The target, a SWIM-type domain-containing protein from an unclassified Richelia (possibly just one domain of it): MQVSSALQSQVLSRYVLRDILYTLGRMNWEYKYNVHDLEYEFWTTGVWVKQAGTIISYRAIAQYWKEAAINQTEQLPVDKVRGGWLVSSIQDFTKKYFVYFNQGKGWQCECMKHRCWSNRIPNELPQLYKALNNKIFCHHVAAAYLHRE

The starting design, a 75-residue minibinder: NDDDDDFDDFDEEALKQEKLAMAFLEALIKDPPDLTKSDWEKFINKNFDPEMQKLALEDAEKVMRIKLKYKKKKQ

Co-folded model of the target and the binder:
């Protein structure tokens, strides 16, 4: 099944790729290339990066997004309510998203990112989904998870 | 204590398989130039579980096509 370019650009950009390469210690390409020169291609085991001469695993991509989501939760207001949590938008603290846990579907959030990724990643990027432990998350879900008890 | 919905559930064997696959594919990209298809299929079959065998084989074939294109361009 061919992965759409729109989903690919949501999970990986040249700047996200640079940050992942930094984390992995794969910086040799910087002697010749700028970030805008990076060419990459989604393969079955990972993402091939031409200028770095390396393949980035889907686990490395999943770890990046898990850490990004957690890093964005630190100051988000979370209100525990009946059946779940209300988590403020990072852009507008007066706007809130309902987060809940469903035994069949796992963690759920009303935000657009969670809806989009839940609908598309399992089918279009199955190896990324496996690397995410079959759980789609956004920073609202991460915030609710850290406040669960 | 049953926190079975933990985001940090971690499969060490799966990680070892993945690291080995990435190291193998990187090595194939850089060189050794004299490996036959049989040689790297043998390595894959010996070192990976069936799911990873399929994925690694597909990507190894992509690497070999890239190497053939590069070799023709230099000559």
């Amino acid at each position: 099944m061919q992965v759409s370019s729109a989903l690919q650009s949501q999970v990986l950009s040249r700047y996200v790729l640079r940050d992942i390469l930094y984390t992995l210690g794969r910086m040799n390409w910087e002697y010749k290339y700028n970030v805008h020169d990076l060419e990459y291609e989604f393969w079955t085991t990972g993402v091939w990066v031409k200028q770095a001469g390396t393949i980035i695993s889907y686990r490395a991509i999943a770890q990046y997004w898990k850490e990004a989501a957690i890093n964005q939760t630190e100051q988000l207001p979370v209100d525990k309510v009946r059946g779940g949590w209300l988590v403020s938008s990072i852009q507008d603290f007066t706007k809130k998203y309902f987060v809940y846990f469903n035994q069949g579907k796992g963690w759920q959030c009303e935000c657009m990112k969670h809806r989009c990724w839940s609908n598309r990643i399992p089918n279009e990027l199955p190896q990324l989904y496996k690397a995410l432990n079959n759980k789609i998350f956004c920073h609202h879900v991460a915030a609710a998870y850290l406040h669960r008890e | 204590n049953d926190d079975d919905d933990d985001f940090d559930d971690f499969d060490e064997e799966a990680l070892k398989q993945e690291k080995l696959a990435m190291a193998f594919l990187e090595a194939l990209i850089k060189d050794p130039p004299d490996l036959t298809k049989s040689d790297w299929e043998k390595f894959i079959n010996k070192n990976f579980d069936p799911e990873m065998q399929k994925l690694a084989l597909e990507d190894a074939e992509k690497v070999m096509r890239i190497k053939l294109k590069y070799k023709k361009k230099k000559q």

The site spanned the target's W43, T44 and T45, a neighboring strand carrying I55 and S57, the basic residues R59 and K66, and a hydrophobic patch around F137, V141 and Y145. The binder met it mainly with helices 1, 2 and 4. All structures and binding effects here, however plausible, were computed rather than measured.

The first candidate was F7W/K30Q, and predicted binding remained comparable. In binder helix 1, F7 had rested against the target's F137, V141 and Y145. Tryptophan kept those contacts and added A142, but lost a backbone hydrogen bond to K66, while Q30 only grazed the target's G53. The patch seemed to accept either aromatic ring, and the starting sequence remained the working design.

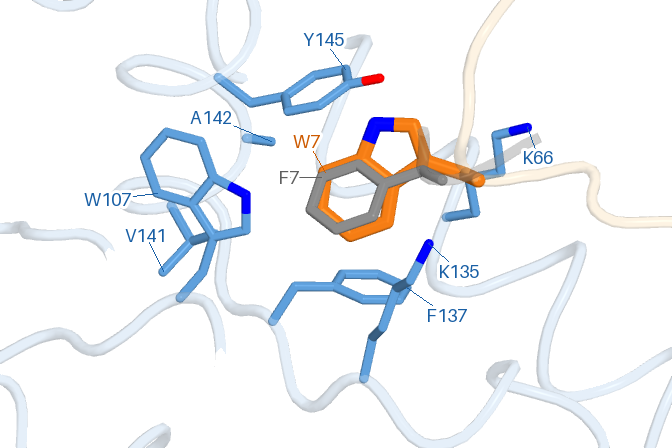
F7W near the target's F137, V141 and Y145, with the old side chain gray, the new one orange and target residues blue. Dashes in these pictures mark polar contacts in a single prediction; the text counts only contacts that most of the models share.

E18W outperformed the working design in the predictions. In binder helix 2, E18 had formed a hydrogen bond with the target's S57 and a salt bridge with R59. Tryptophan gave up both, but lay against the same residues and reached T45. Covering this surface with a broad ring was apparently worth more than the polar pairing. E18W was carried forward.

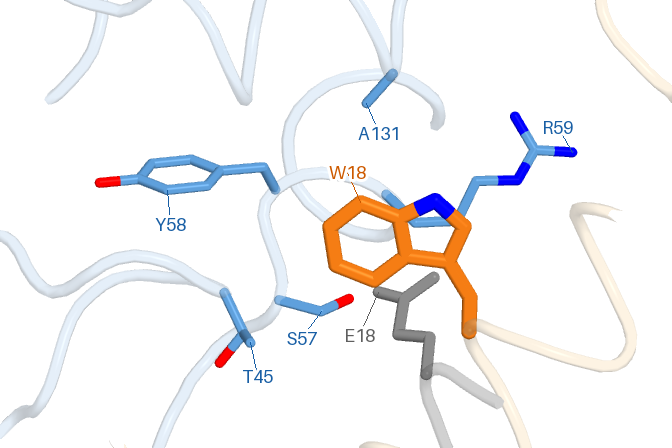
E18W beside the target's T45, S57 and R59.

D59N came out as a large loss for modelled binding, leaving no reliable bound pose. D59, in binder helix 4, had touched the target's W43 and hydrogen bonded to both the backbone and side chains of T44 and T45. Asparagine is nearly the same size, but replaces a charged acceptor oxygen with a donor group, which probably spoiled that network.

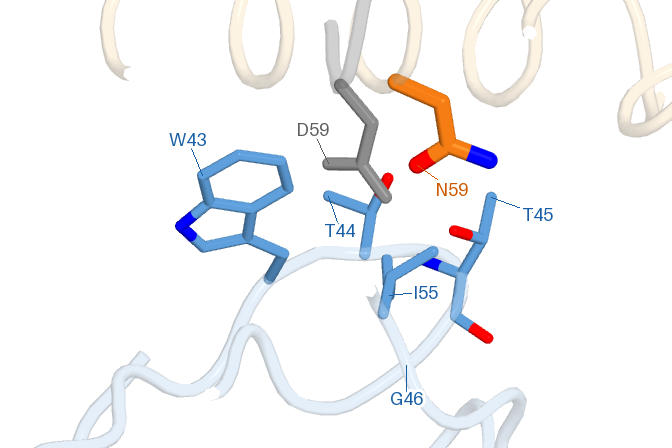
D59N laid onto the earlier pose, by the target's W43, T44 and T45.

K62I was predicted to make the binder much less potent. K62, a turn further along helix 4, had leaned on the target's W43, and with isoleucine the complex could not be placed with confidence. A short, branched side chain may lack the reach, or the positive charge, that suits an indole ring.

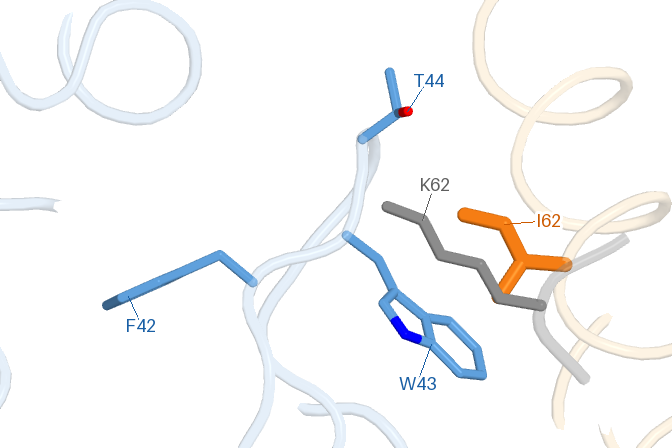
K62I near the target's F42, W43 and T44.

After D4A/D59E, computed binding deteriorated sharply, and no dependable pose emerged. The binder's D4 had only brushed the target's Y145. The likelier culprit was D59E, whose extra carbon could push the carboxylate out of register with the target's threonines, though the pair could not settle that.

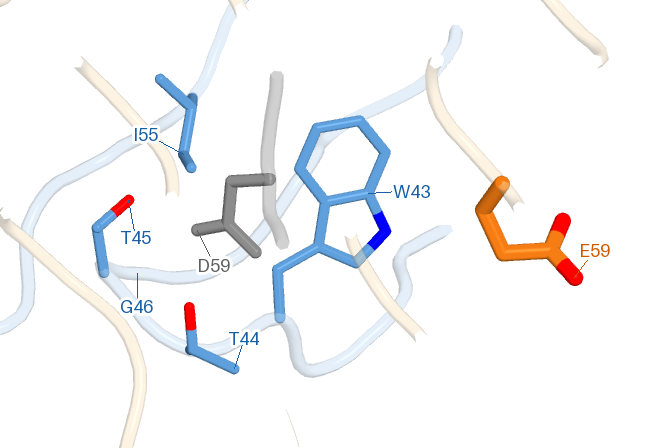
D59E laid onto the earlier pose, by the target's W43, T44 and T45.

F7R fell far short of the working design in the predictions. The binder's phenylalanine had nestled among the target's F137, V141, A142 and Y145, whereas arginine yielded no convincing complex. Burying a charge there, close to the target's own K135, was presumably costly.

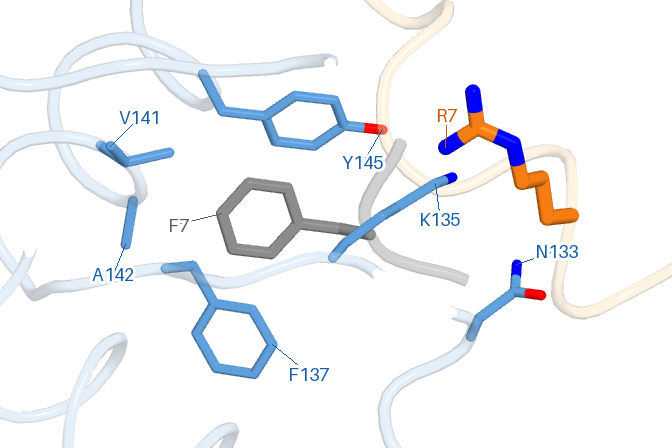
F7R laid onto the earlier pose, among the target's K135, F137, V141 and Y145.

I read L55E/E58Y as a heavy loss for predicted binding. Both helix 4 residues had touched the target's T44, with L55 also meeting Q127 and making a backbone hydrogen bond to T44. A new charge at 55 or a bulky ring at 58 could have upset this corner, but with the pose uncertain, neither could be singled out.

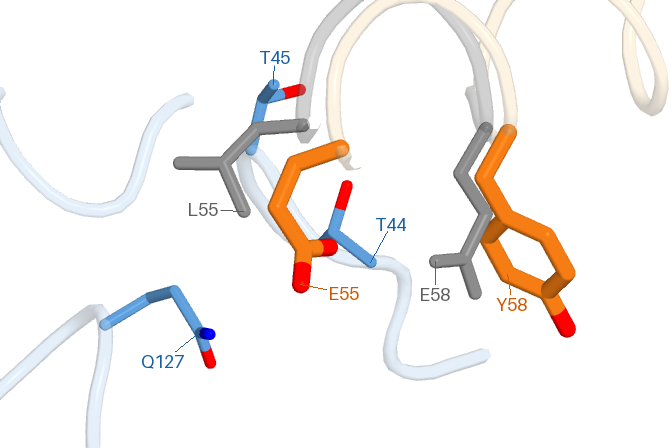
L55E/E58Y laid onto the earlier pose, near the target's T44, T45 and Q127.

D9R was expected to leave the binder less potent. D9, in the loop after binder helix 1, had formed a salt bridge with the target's R59. The variant had no trustworthy pose, but reversing the charge plausibly turned attraction into repulsion.

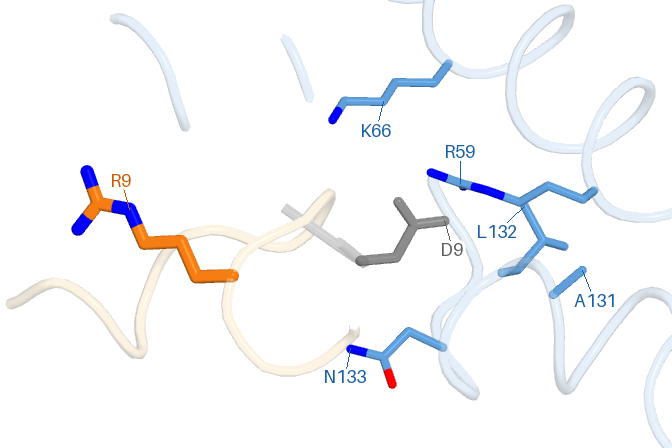
D9R laid onto the earlier pose, near the target's R59, K66 and N133.

With K62R, predicted binding improved. Arginine lay against the target's W43 just as lysine had, and its flat, charged tip may suit the ring better. Together with K62I, this suggested a preference for a long, positive side chain. Farther away, the binder's D8 gained a salt bridge to the target's K66, and F10 reached A131. K62R joined the working design.

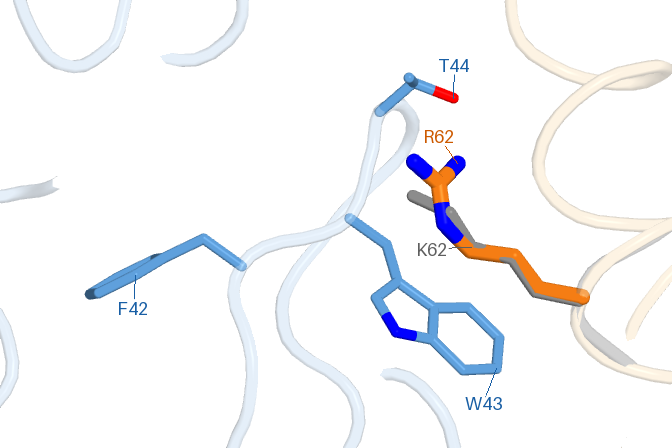
K62R near the target's F42, W43 and T44.

L25Q badly underperformed the working design in the modelling, with no credible pose. L25, in binder helix 2, had sat against the target's T45 and I55. A polar amide was probably a poor substitute for leucine on that greasy surface.

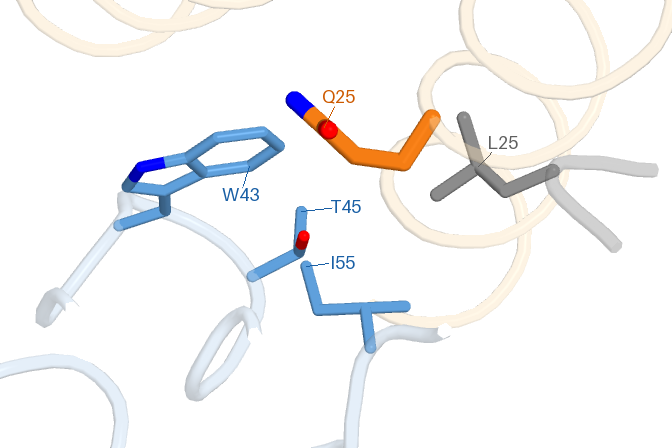
L25Q near the target's W43, T45 and I55.

D5Y/W18E amounted to a large loss for predicted binding. The binder's D5 had touched the target's F101; tyrosine instead met W107, K135, F137, V141 and Y145, while E18 regained its polar bonds to S57 and R59. But the pose shifted, separating the binder's F7 from V141, D8 from K66 and F10 from R59. Undoing the helpful E18W likely contributed, although tyrosine's own effect was not isolated.

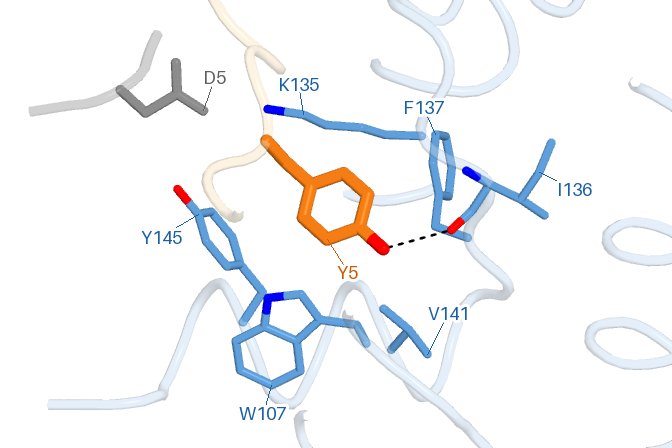
D5Y near the target's W107, F137 and Y145, with the old binder laid onto the new pose.

D4E left the binder about equally potent in the predictions. Neither acid at this helix 1 position held a lasting contact with the target, so the extra length apparently had little to act on. The change was not kept.

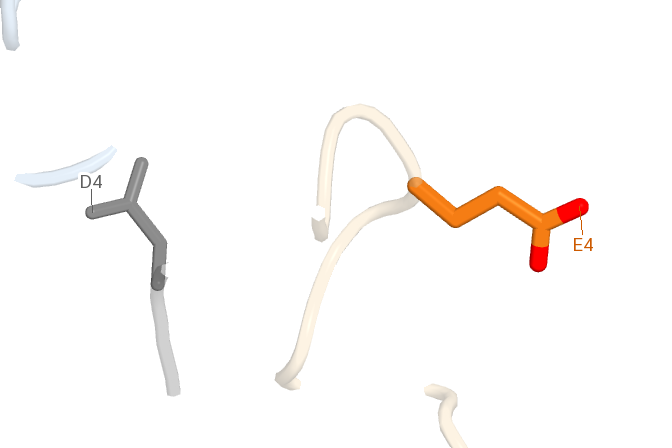
D4E, with the old binder laid onto the new pose and no target residue close enough to draw.

Modelled binding deteriorated steeply after F7W/D59E, and the pose became unreliable. The binder's F7 had occupied the hydrophobic patch, and D59 had gripped the target's T44 and T45. Since F7W had been tolerated in an earlier pairing and both candidates with D59E had fared poorly, suspicion again fell on the longer acid.

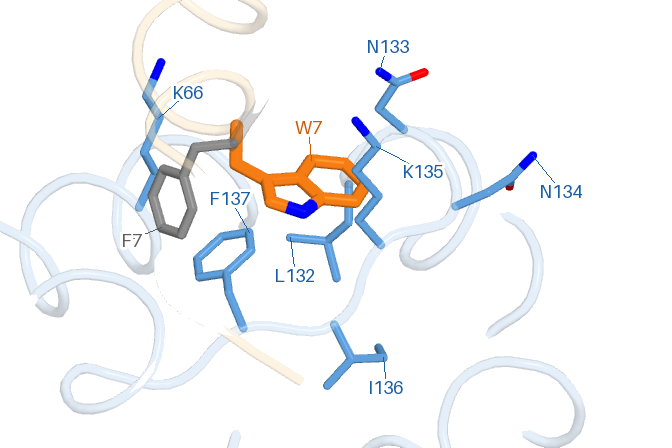
F7W laid onto the earlier pose, near the target's K66, K135 and F137.

D59A ranked far below the working design for predicted binding, with no well-defined complex. Alanine cannot make the side-chain hydrogen bonds that aspartate had offered the target's T44 and T45. Alongside the asparagine and glutamate results, this suggested that both charge and length mattered here.

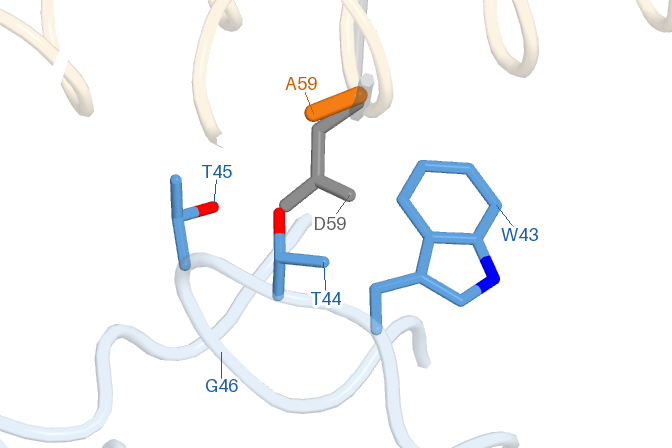
D59A laid onto the earlier pose, by the target's W43, T44 and T45.

As I see it, D4F/E26Q was a gain for predicted binding. Where the binder's D4 had made no stable contact, phenylalanine settled against the target's K66, I70, F137, A142, Y145 and L146, and the neighboring F7 picked up W107 and K135. In helix 2, Q26 kept the hydrogen bond to the target's T54 and traded the salt bridge with R26 for a hydrogen bond. Fuller hydrophobic coverage is an appealing explanation, but neither change was tested alone. Both were carried forward.

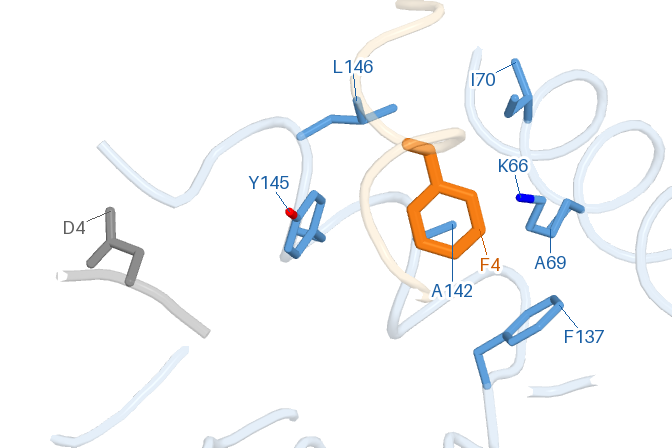
D4F among the target's K66, I70, F137, Y145 and L146, with the old binder laid onto the new pose.

K69E was predicted to leave potency about the same. Neither lysine nor glutamate at this helix 4 position consistently touched the target, which may explain why the charge reversal mattered so little. It was not adopted.

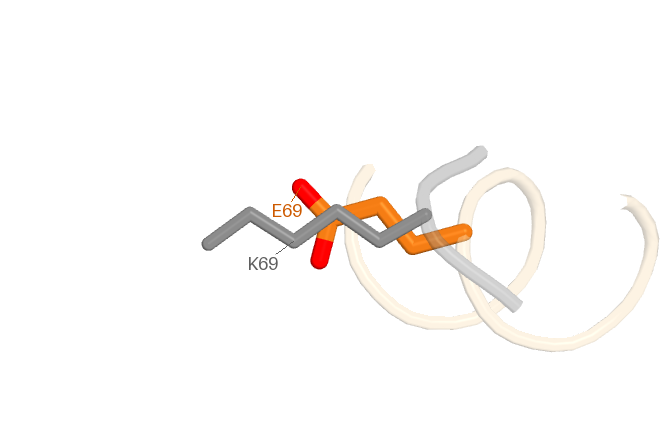
K69E, with no target residue close enough to draw.

The best design overall carried D4F/E18W/E26Q/K62R, and was predicted to bind far better than the start, with a confidently modelled interface: NDDFDDFDDFDEEALKQWKLAMAFLQALIKDPPDLTKSDWEKFINKNFDPEMQKLALEDAERVMRIKLKYKKKKQ

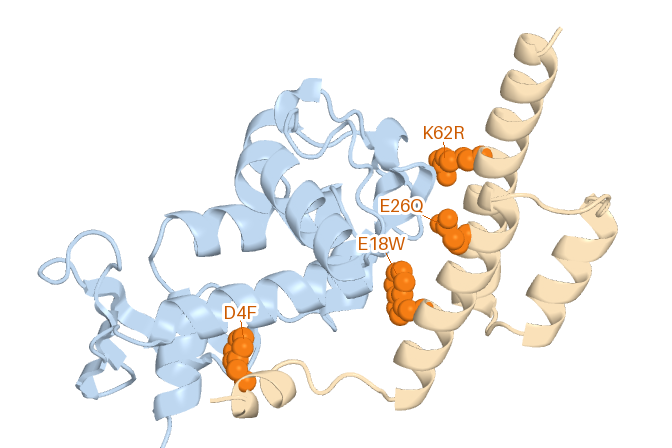
The final complex, with the target pale blue, the binder pale orange and the changed side chains as orange spheres.

The predictions favor a binder that combines precise hydrogen bonding with broad hydrophobic cover. In helix 4, they favor aspartate at 59 for the target's T44 and T45, and a long, positive side chain at 62, preferably arginine, for W43. L55 and E58 are safest retained, though they were only tested together. In helix 2, they favor tryptophan at 18 across the target's T45, S57 and R59, with a nonpolar residue at 25. Helix 1 is best served by an aromatic ring at 7 on the patch around the target's F137 and Y145, joined by phenylalanine at 4, whose predicted benefit came paired with Q26. The acids at binder positions 8 and 9 suit the nearby basic target residues R59 and K66.

The predictions argue against replacing the binder's D59, even conservatively, and against arginine at 7 or 9, glutamine at 25 and isoleucine at 62.